A phenylalanine on a helix of the target, with arginines on either side, marked the site addressed by an 82-residue helical minibinder. The target was a bacterial ribosomal protein L7Ae/L30e/S12e/Gadd45 domain-containing protein. All structures and binding effects were computed rather than measured, and may be mistaken.

Target sequence: MSAEDKTSPRESVRPFTPALSPAGGEGGVSPGAGKSVERLFPFVLRTRSLLVGRETLSRSKSKLHFVLITTDISENSRAQILNDFAHYPVVAHYTEADLEKFFGVKGTKVVGFTKSGLAQSIYAELKEHRINKPPASAA

Starting binder sequence: SRRRREEEARIERRLDRLEEAFYAKVDKRLDRLFPGGSDGPERLARDMERYERILDREKRRIRRELSDEALRELARLIEAIQ

A model of the two together, with the target as the first chain:
Amino acid sequence: MSAEDKTSPRESVRPFTPALSPAGGEGGVSPGAGKSVERLFPFVLRTRSLLVGRETLSRSKSKLHFVLITTDISENSRAQILNDFAHYPVVAHYTEADLEKFFGVKGTKVVGFTKSGLAQSIYAELKEHRINKPPASAA
Amino acid sequence: SRRRREEEARIERRLDRLEEAFYAKVDKRLDRLFPGGSDGPERLARDMERYERILDREKRRIRRELSDEALRELARLIEAIQ
């Protein structure tokens, strides 16, 4: 049981303390899903840039930059979101469990990001997962 | 005492406003520093983590000292984020 033997690169690694351990070391969120943009997500809460839930998004459309829905949202809810927010980018990449992990929200399948530089940076990295057709020129 | 608790509450309200200003400044800087390069998001996160560490340290100091001088120092640090 030689845990941590391969993780002692103290001399050859910059003095950088890992803030959090990765959630699991295999299949779940391994390569491609572990985008470096996810390191920005904790700051989304600090800047109050996250809107949670369909009703909140509907009331705050004027502030909205883009919408994120979970990949495990029902077909009916997905269709309603795409209709209600047809003029905004809608991205589908993460699960409900991922949103809970990143943002501490439970039972949530729809969130929105308000207009900000942080939201622009996040969307630039997630736009390849956009599911509705219009170009980003309206973002 | 009641007077002390009122002063603590006033300090906390001012800290909240300064924290809002801090994150607004950081976000405005992000607008100018578009992270289009290969390490853009990683560089942004590193900068934000550094700024947040400084903010947390100064908040702890202000809570300990309960002084307007320390609040003014934090305001100057936030202004210098440019």

In the starting model, the binder's second helix lay against target Phe43, Arg39 and Leu40, while its first helix met target Arg46, Thr47 and Ser116 to Leu118. Each mutant was made from and compared with the baseline, the best design up to that point.

Following the change of alanine 45 to valine, the complex showed impaired predicted binding. Alanine, on the second helix, had rested against target Arg39, whereas the mutant could not be placed reliably. Valine branches close to the backbone, which may have suited this helical contact poorly.

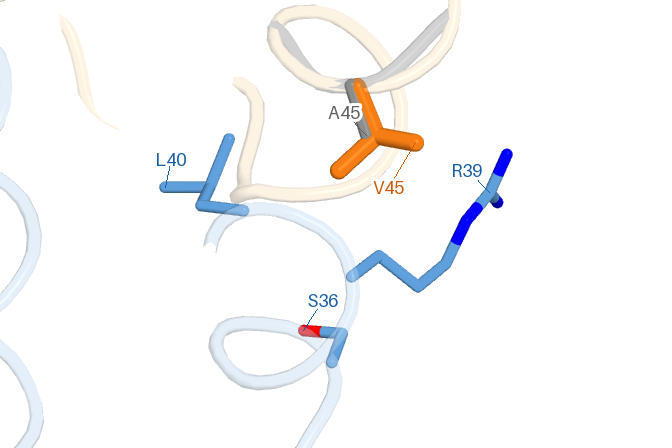
Alanine 45 to valine, overlaid on the earlier pose, with the old side chain in gray, the new one in orange and target Ser36, Arg39 and Leu40 in blue. Throughout, dashed lines are the polar contacts of just the one model drawn; the text follows the consensus of the predictions, so the two can differ.

In the alanine 45 to tryptophan mutant, predicted recognition of the target was far poorer than in the baseline. No dependable pose emerged, and the large, rigid indole was probably hard to accommodate where a methyl group had met target Arg39.

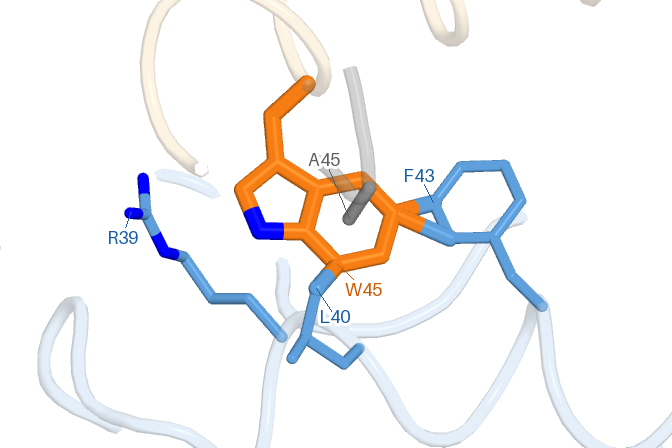
Alanine 45 to tryptophan, with target Arg39, Leu40 and Phe43.

For binder arginine 46 to valine, computed binding deteriorated sharply. This second-helix arginine had only grazed target Arg39, and the mutant's placement was uncertain. So marginal a contact did not explain the loss, although valine's low helix propensity may have contributed.

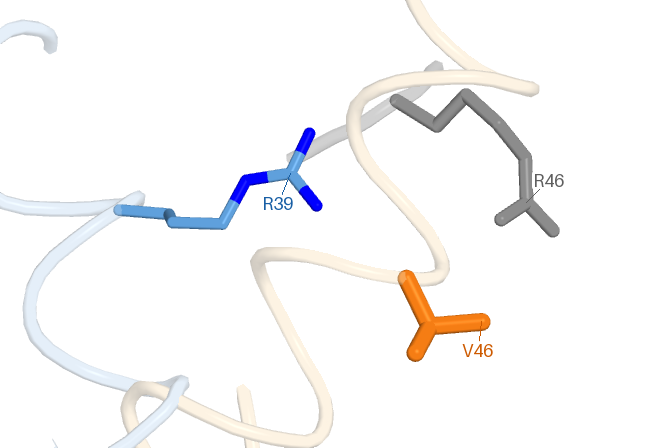
Binder arginine 46 to valine, overlaid on the earlier pose, with target Arg39.

Against the target, the proline 41 to glutamate form was predicted to perform worse than the baseline. Proline, early in the second helix, had nestled against target Ser36, Val37 and Glu125. The mutant had no reliable pose, perhaps because a flexible acid replaced a compact ring beside another acid.

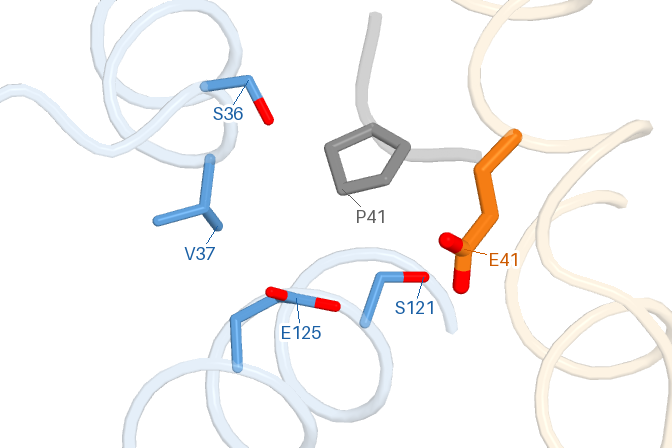
Proline 41 to glutamate, overlaid on the earlier pose, with target Ser36, Val37, Ser121 and Glu125.

After the change of proline 41 to asparagine, modelled binding was impaired. The binder again lacked a well-defined position. Because asparagine is neutral, charge repulsion alone could not account for the losses at this site.

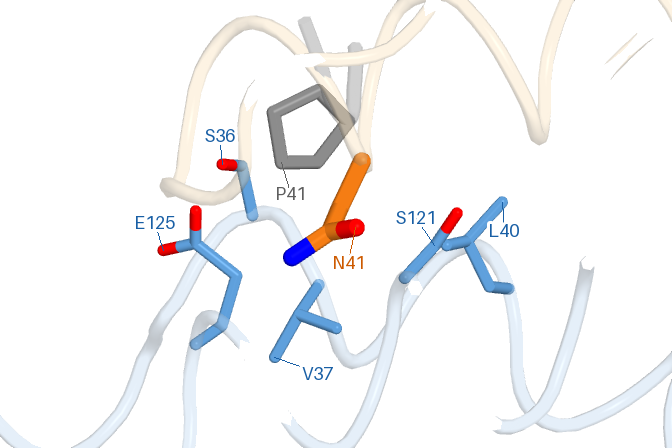
Proline 41 to asparagine, overlaid on the earlier pose, with target Ser36, Val37, Leu40 and Glu125.

In the proline 41 to methionine mutant, predicted recognition was poorer than in the baseline. A nonpolar chain gave no trustworthy pose either, suggesting that proline's shape or backbone constraint mattered more than hydrophobicity alone. The starting design remained the baseline.

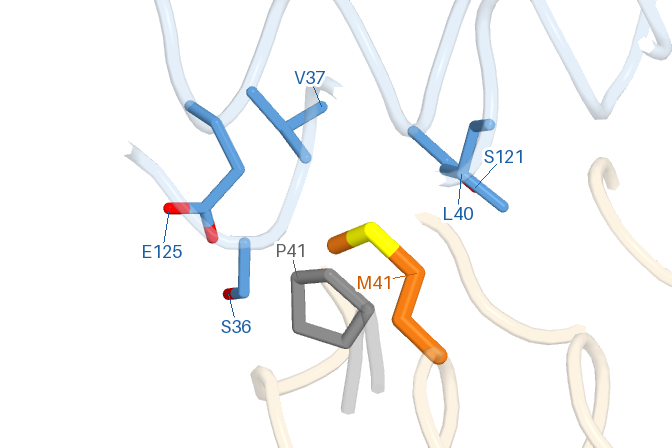
Proline 41 to methionine, overlaid on the earlier pose, with target Ser36, Val37, Leu40 and Glu125.

For aspartate 27 to glutamine, predicted binding improved greatly. Aspartate, on the first helix, had lain against target Ser116. In a shifted pose, glutamine instead contacted target Thr47 and hydrogen-bonded to it, while binder Leu30 lost touch with target Leu118. The longer, neutral side chain, able both to donate and to accept hydrogen bonds, probably suited this polar patch better. The change was carried forward.

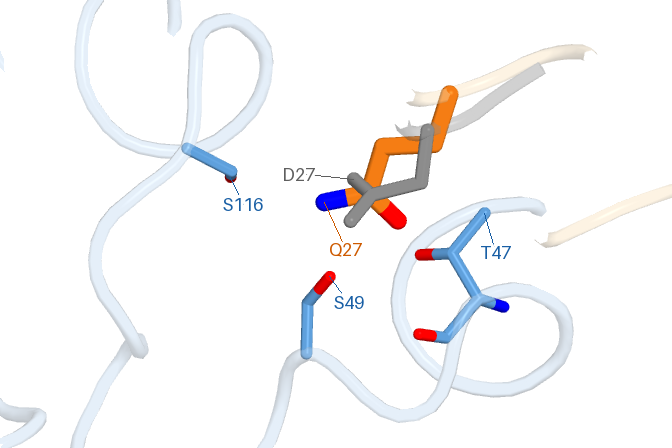
Aspartate 27 to glutamine, overlaid on the new pose, with target Thr47, Ser49 and Ser116.

The aspartate 47 to glutamine form was predicted to perform better than the new baseline. Neither residue at this second-helix position touched the target consistently, but the pose moved and binder Glu42 settled against target Ser36 with a hydrogen bond. The benefit was presumably indirect, possibly reflecting glutamine's greater preference for helices. This mutant became the baseline.

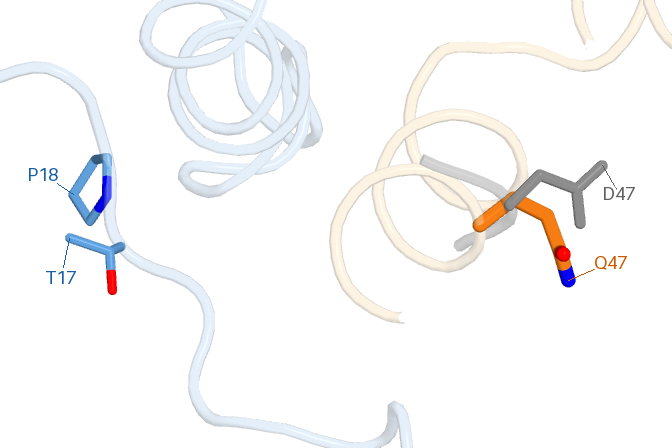
Aspartate 47 to glutamine, with target Thr17 and Pro18.

Following the change of glutamate 20 to arginine, computed binding was essentially unchanged. The first-helix glutamate had formed a salt bridge with target Arg48, and arginine kept the packing while bringing like charges together. The bridge apparently contributed little, as is common for exposed ion pairs. Glutamate was retained.

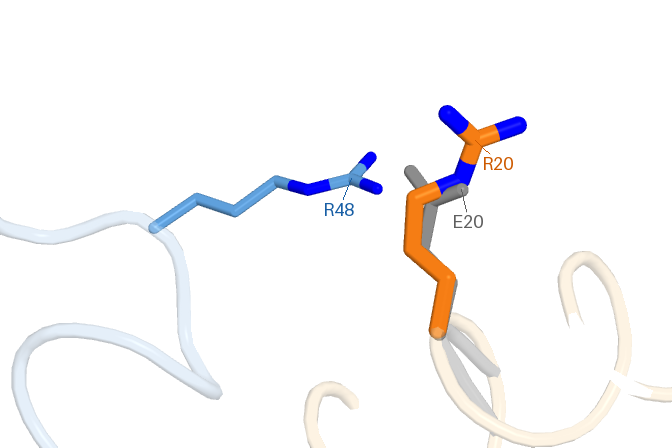
Glutamate 20 to arginine, overlaid on the new pose, with target Arg48.

In the glutamine 27 to arginine mutant, predicted recognition was much poorer. In the baseline, glutamine hydrogen-bonded to target Thr47 and Ser49. Arginine still reached both, bonding to Thr47 through the target's backbone, but the pose shifted and binder Glu20 lost its packing against target Arg48. A long, positive side chain may have fitted badly in this arginine-rich region even with hydrogen bonds available. Glutamine was kept.

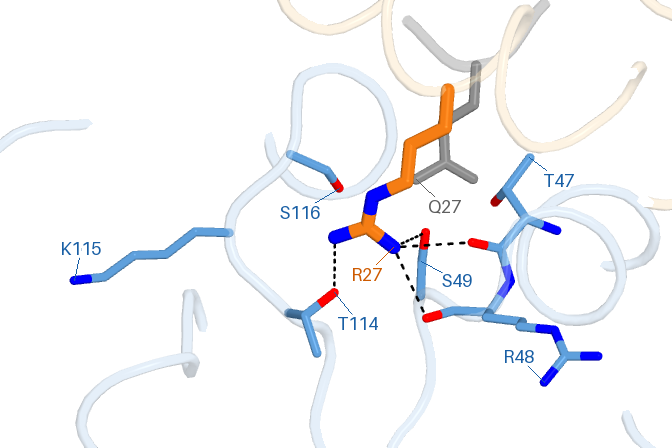
Glutamine 27 to arginine, overlaid on the new pose, with target Thr47, Arg48, Ser49 and Thr114 to Ser116.

For methionine 48 to phenylalanine, modelled binding improved relative to the baseline. Methionine, on the second helix, had contacted target Phe43, whereas the ring reached both Phe43 and Leu118. The pose adjusted, and binder Tyr23 gained a hydrogen bond to target Arg46. The rigid aromatic group probably filled the space between the two hydrophobic residues more completely. The change joined the baseline.

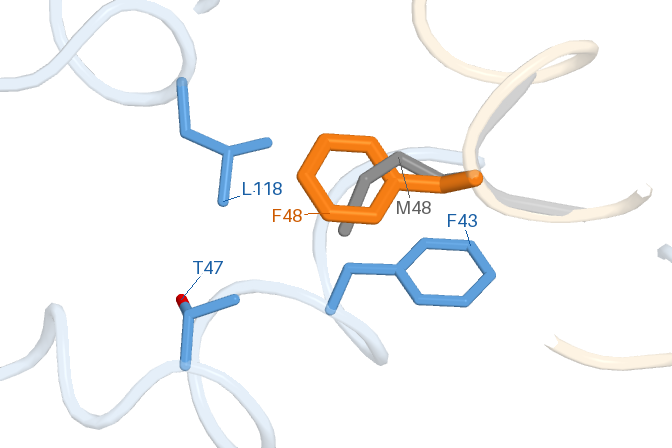
Methionine 48 to phenylalanine, overlaid on the new pose, with target Phe43, Thr47 and Leu118.

Against the target, the tyrosine 23 to tryptophan form was predicted to perform on a par with the baseline. Despite a shift in pose, either ring at this first-helix position covered target Phe43, Arg46 and Thr47, although only tyrosine hydrogen-bonded to that arginine. Aromatic packing therefore seemed more important than the bond. Tyrosine stayed.

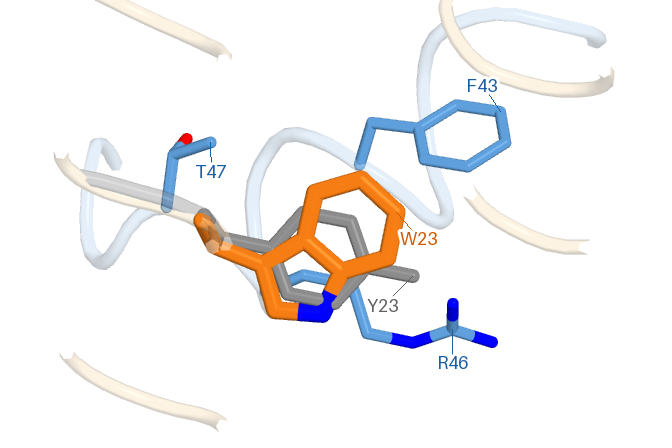
Tyrosine 23 to tryptophan, overlaid on the new pose, with target Phe43, Arg46 and Thr47.

After the change of glycine 36 to serine, the complex showed about the same predicted binding. Glycine, in the binder's loop, had made a backbone hydrogen bond to target Gln120, which serine only brushed in the altered pose. That bond appeared dispensable, and the change was not adopted.

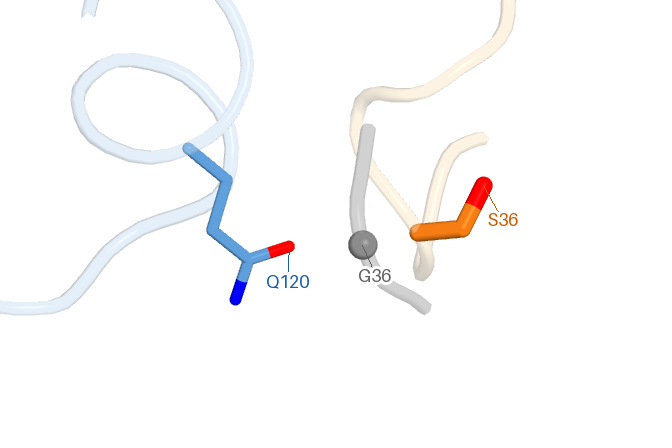
Glycine 36 to serine, with target Gln120.

In the isoleucine 54 to valine mutant, computed recognition roughly equalled that of the baseline. Isoleucine, on the second helix, had no lasting target contact. With the binder repositioned, valine met target Pro18, while binder Tyr23 lost its hydrogen bond to target Arg46. Both differences may have been minor, and isoleucine was retained.

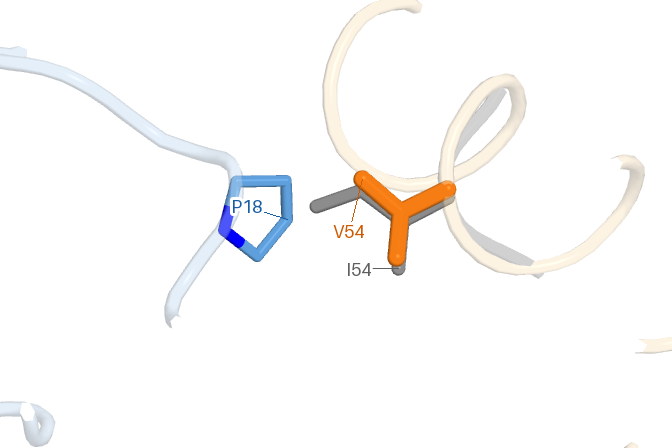
Isoleucine 54 to valine, overlaid on the new pose, with target Pro18.

For alanine 45 to leucine, predicted binding persisted nearly unchanged. Leucine kept alanine's contacts with target Arg39 and Leu40 and added Phe43, while a shift in pose cost binder Glu42 its packing against target Ser36. Leucine favors helices more than valine and is smaller than tryptophan, which may explain why it was tolerated, although those mutants came from an earlier baseline. Alanine remained.

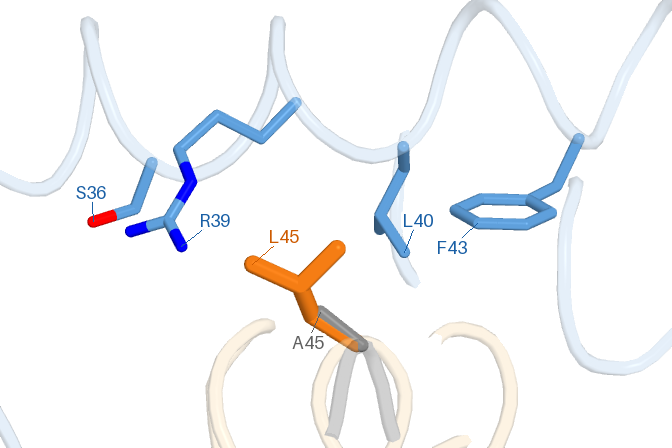
Alanine 45 to leucine, overlaid on the new pose, with target Ser36, Arg39, Leu40 and Phe43.

The arginine 50 to valine form was expected to perform about as well as the baseline. Neither side chain at this second-helix position engaged the target steadily. The pose moved and binder Glu42 lost its hydrogen bond to target Ser36, suggesting that this bond was not essential. The change was set aside.

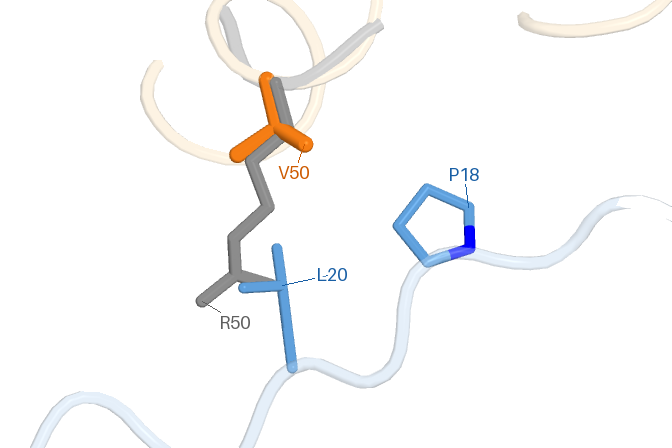
Arginine 50 to valine, overlaid on the new pose, with target Pro18 and Leu20.

Following the change of glutamate 20 to tryptophan, modelled binding was much the same. In a shifted pose, the indole lay against target Arg48 without the former salt bridge. As with arginine at this position, a negative charge appeared unnecessary. The baseline was kept.

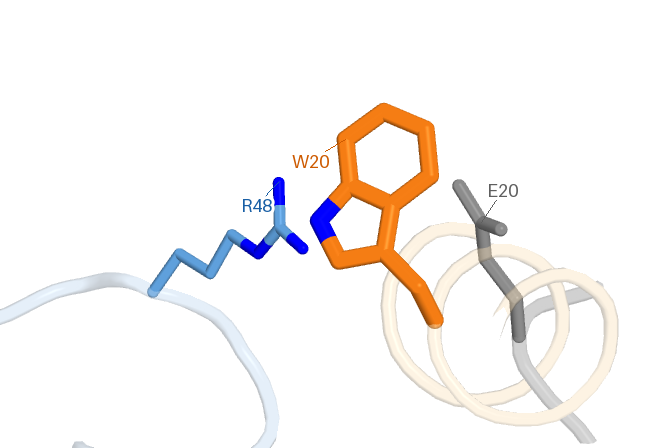
Glutamate 20 to tryptophan, with target Arg48.

In the lysine 28 to arginine mutant, predicted recognition was comparable to the baseline's. The pose shifted, but this first-helix position kept its positive charge and had no persistent target contact in either form, consistent with the neutral result. Lysine stayed.

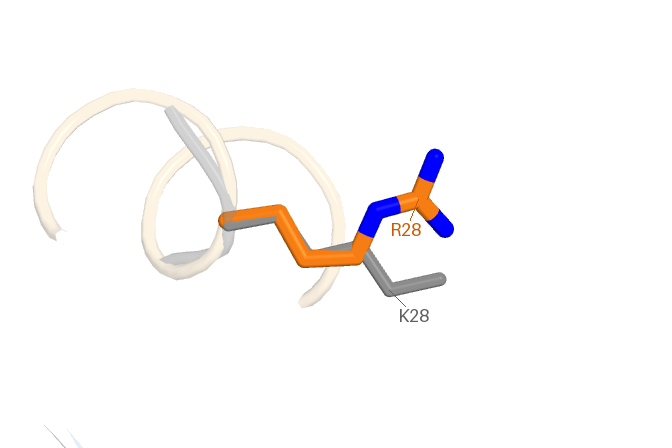
Lysine 28 to arginine, overlaid on the new pose, with no target residue near enough to be drawn.

For arginine 53 to isoleucine, computed binding remained near the baseline level. Although the pose moved, neither residue at this second-helix position held a contact with the target, so the added hydrophobic surface presumably found no partner. The change was not retained.

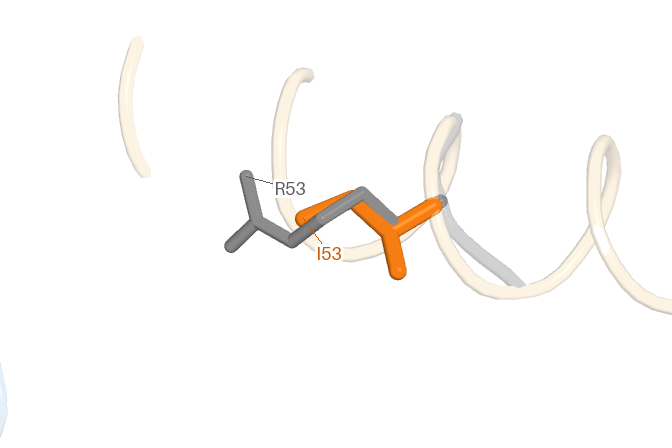
Arginine 53 to isoleucine, overlaid on the new pose, with no target residue near enough to be drawn.

The best design overall combined aspartate 27 to glutamine, aspartate 47 to glutamine and methionine 48 to phenylalanine. It was predicted to bind far better than the starting design, and its interface was modelled with confidence.

Final binder sequence: SRRRREEEARIERRLDRLEEAFYAKVQKRLDRLFPGGSDGPERLARQFERYERILDREKRRIRRELSDEALRELARLIEAIQ

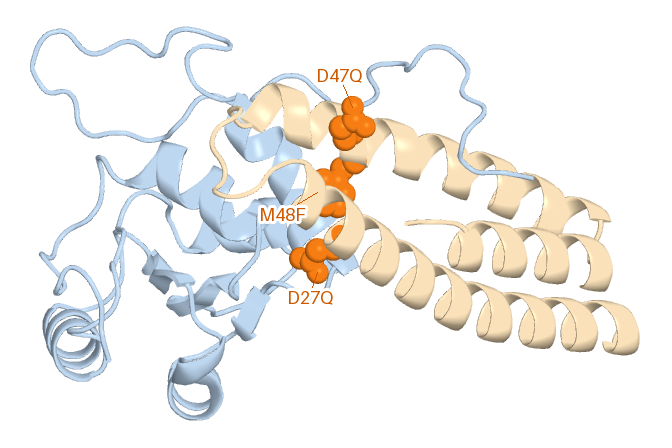
The whole final complex, with the target in pale blue, the binder in pale orange and the side chains that differ from the start as orange spheres.

Taken together, the predictions favored a hydrophobic center with polar edges. Binder position 48 did better with an aromatic ring spanning target Phe43 and Leu118, flanked by binder Leu44 and by tyrosine or tryptophan at position 23. At the edges, the models preferred a neutral glutamine at position 27, facing target Thr47 and Ser49, and proline at position 41, against target Ser36, Val37, Leu40 and Glu125. Binder position 45 accepted alanine or leucine, and glutamine outperformed aspartate at position 47 without a steady contact. Binder Glu49 and Glu52 paired with target Arg39 and Arg46, respectively, and binder Asp31 bonded to the backbone of target Gly117, although these positions were never varied.

The predictions argued against aspartate or arginine at binder position 27, glutamate, asparagine or methionine at 41, valine or tryptophan at 45, and valine at 46. They were largely indifferent to the changes tried at positions 20, 28, 36, 50, 53 and 54.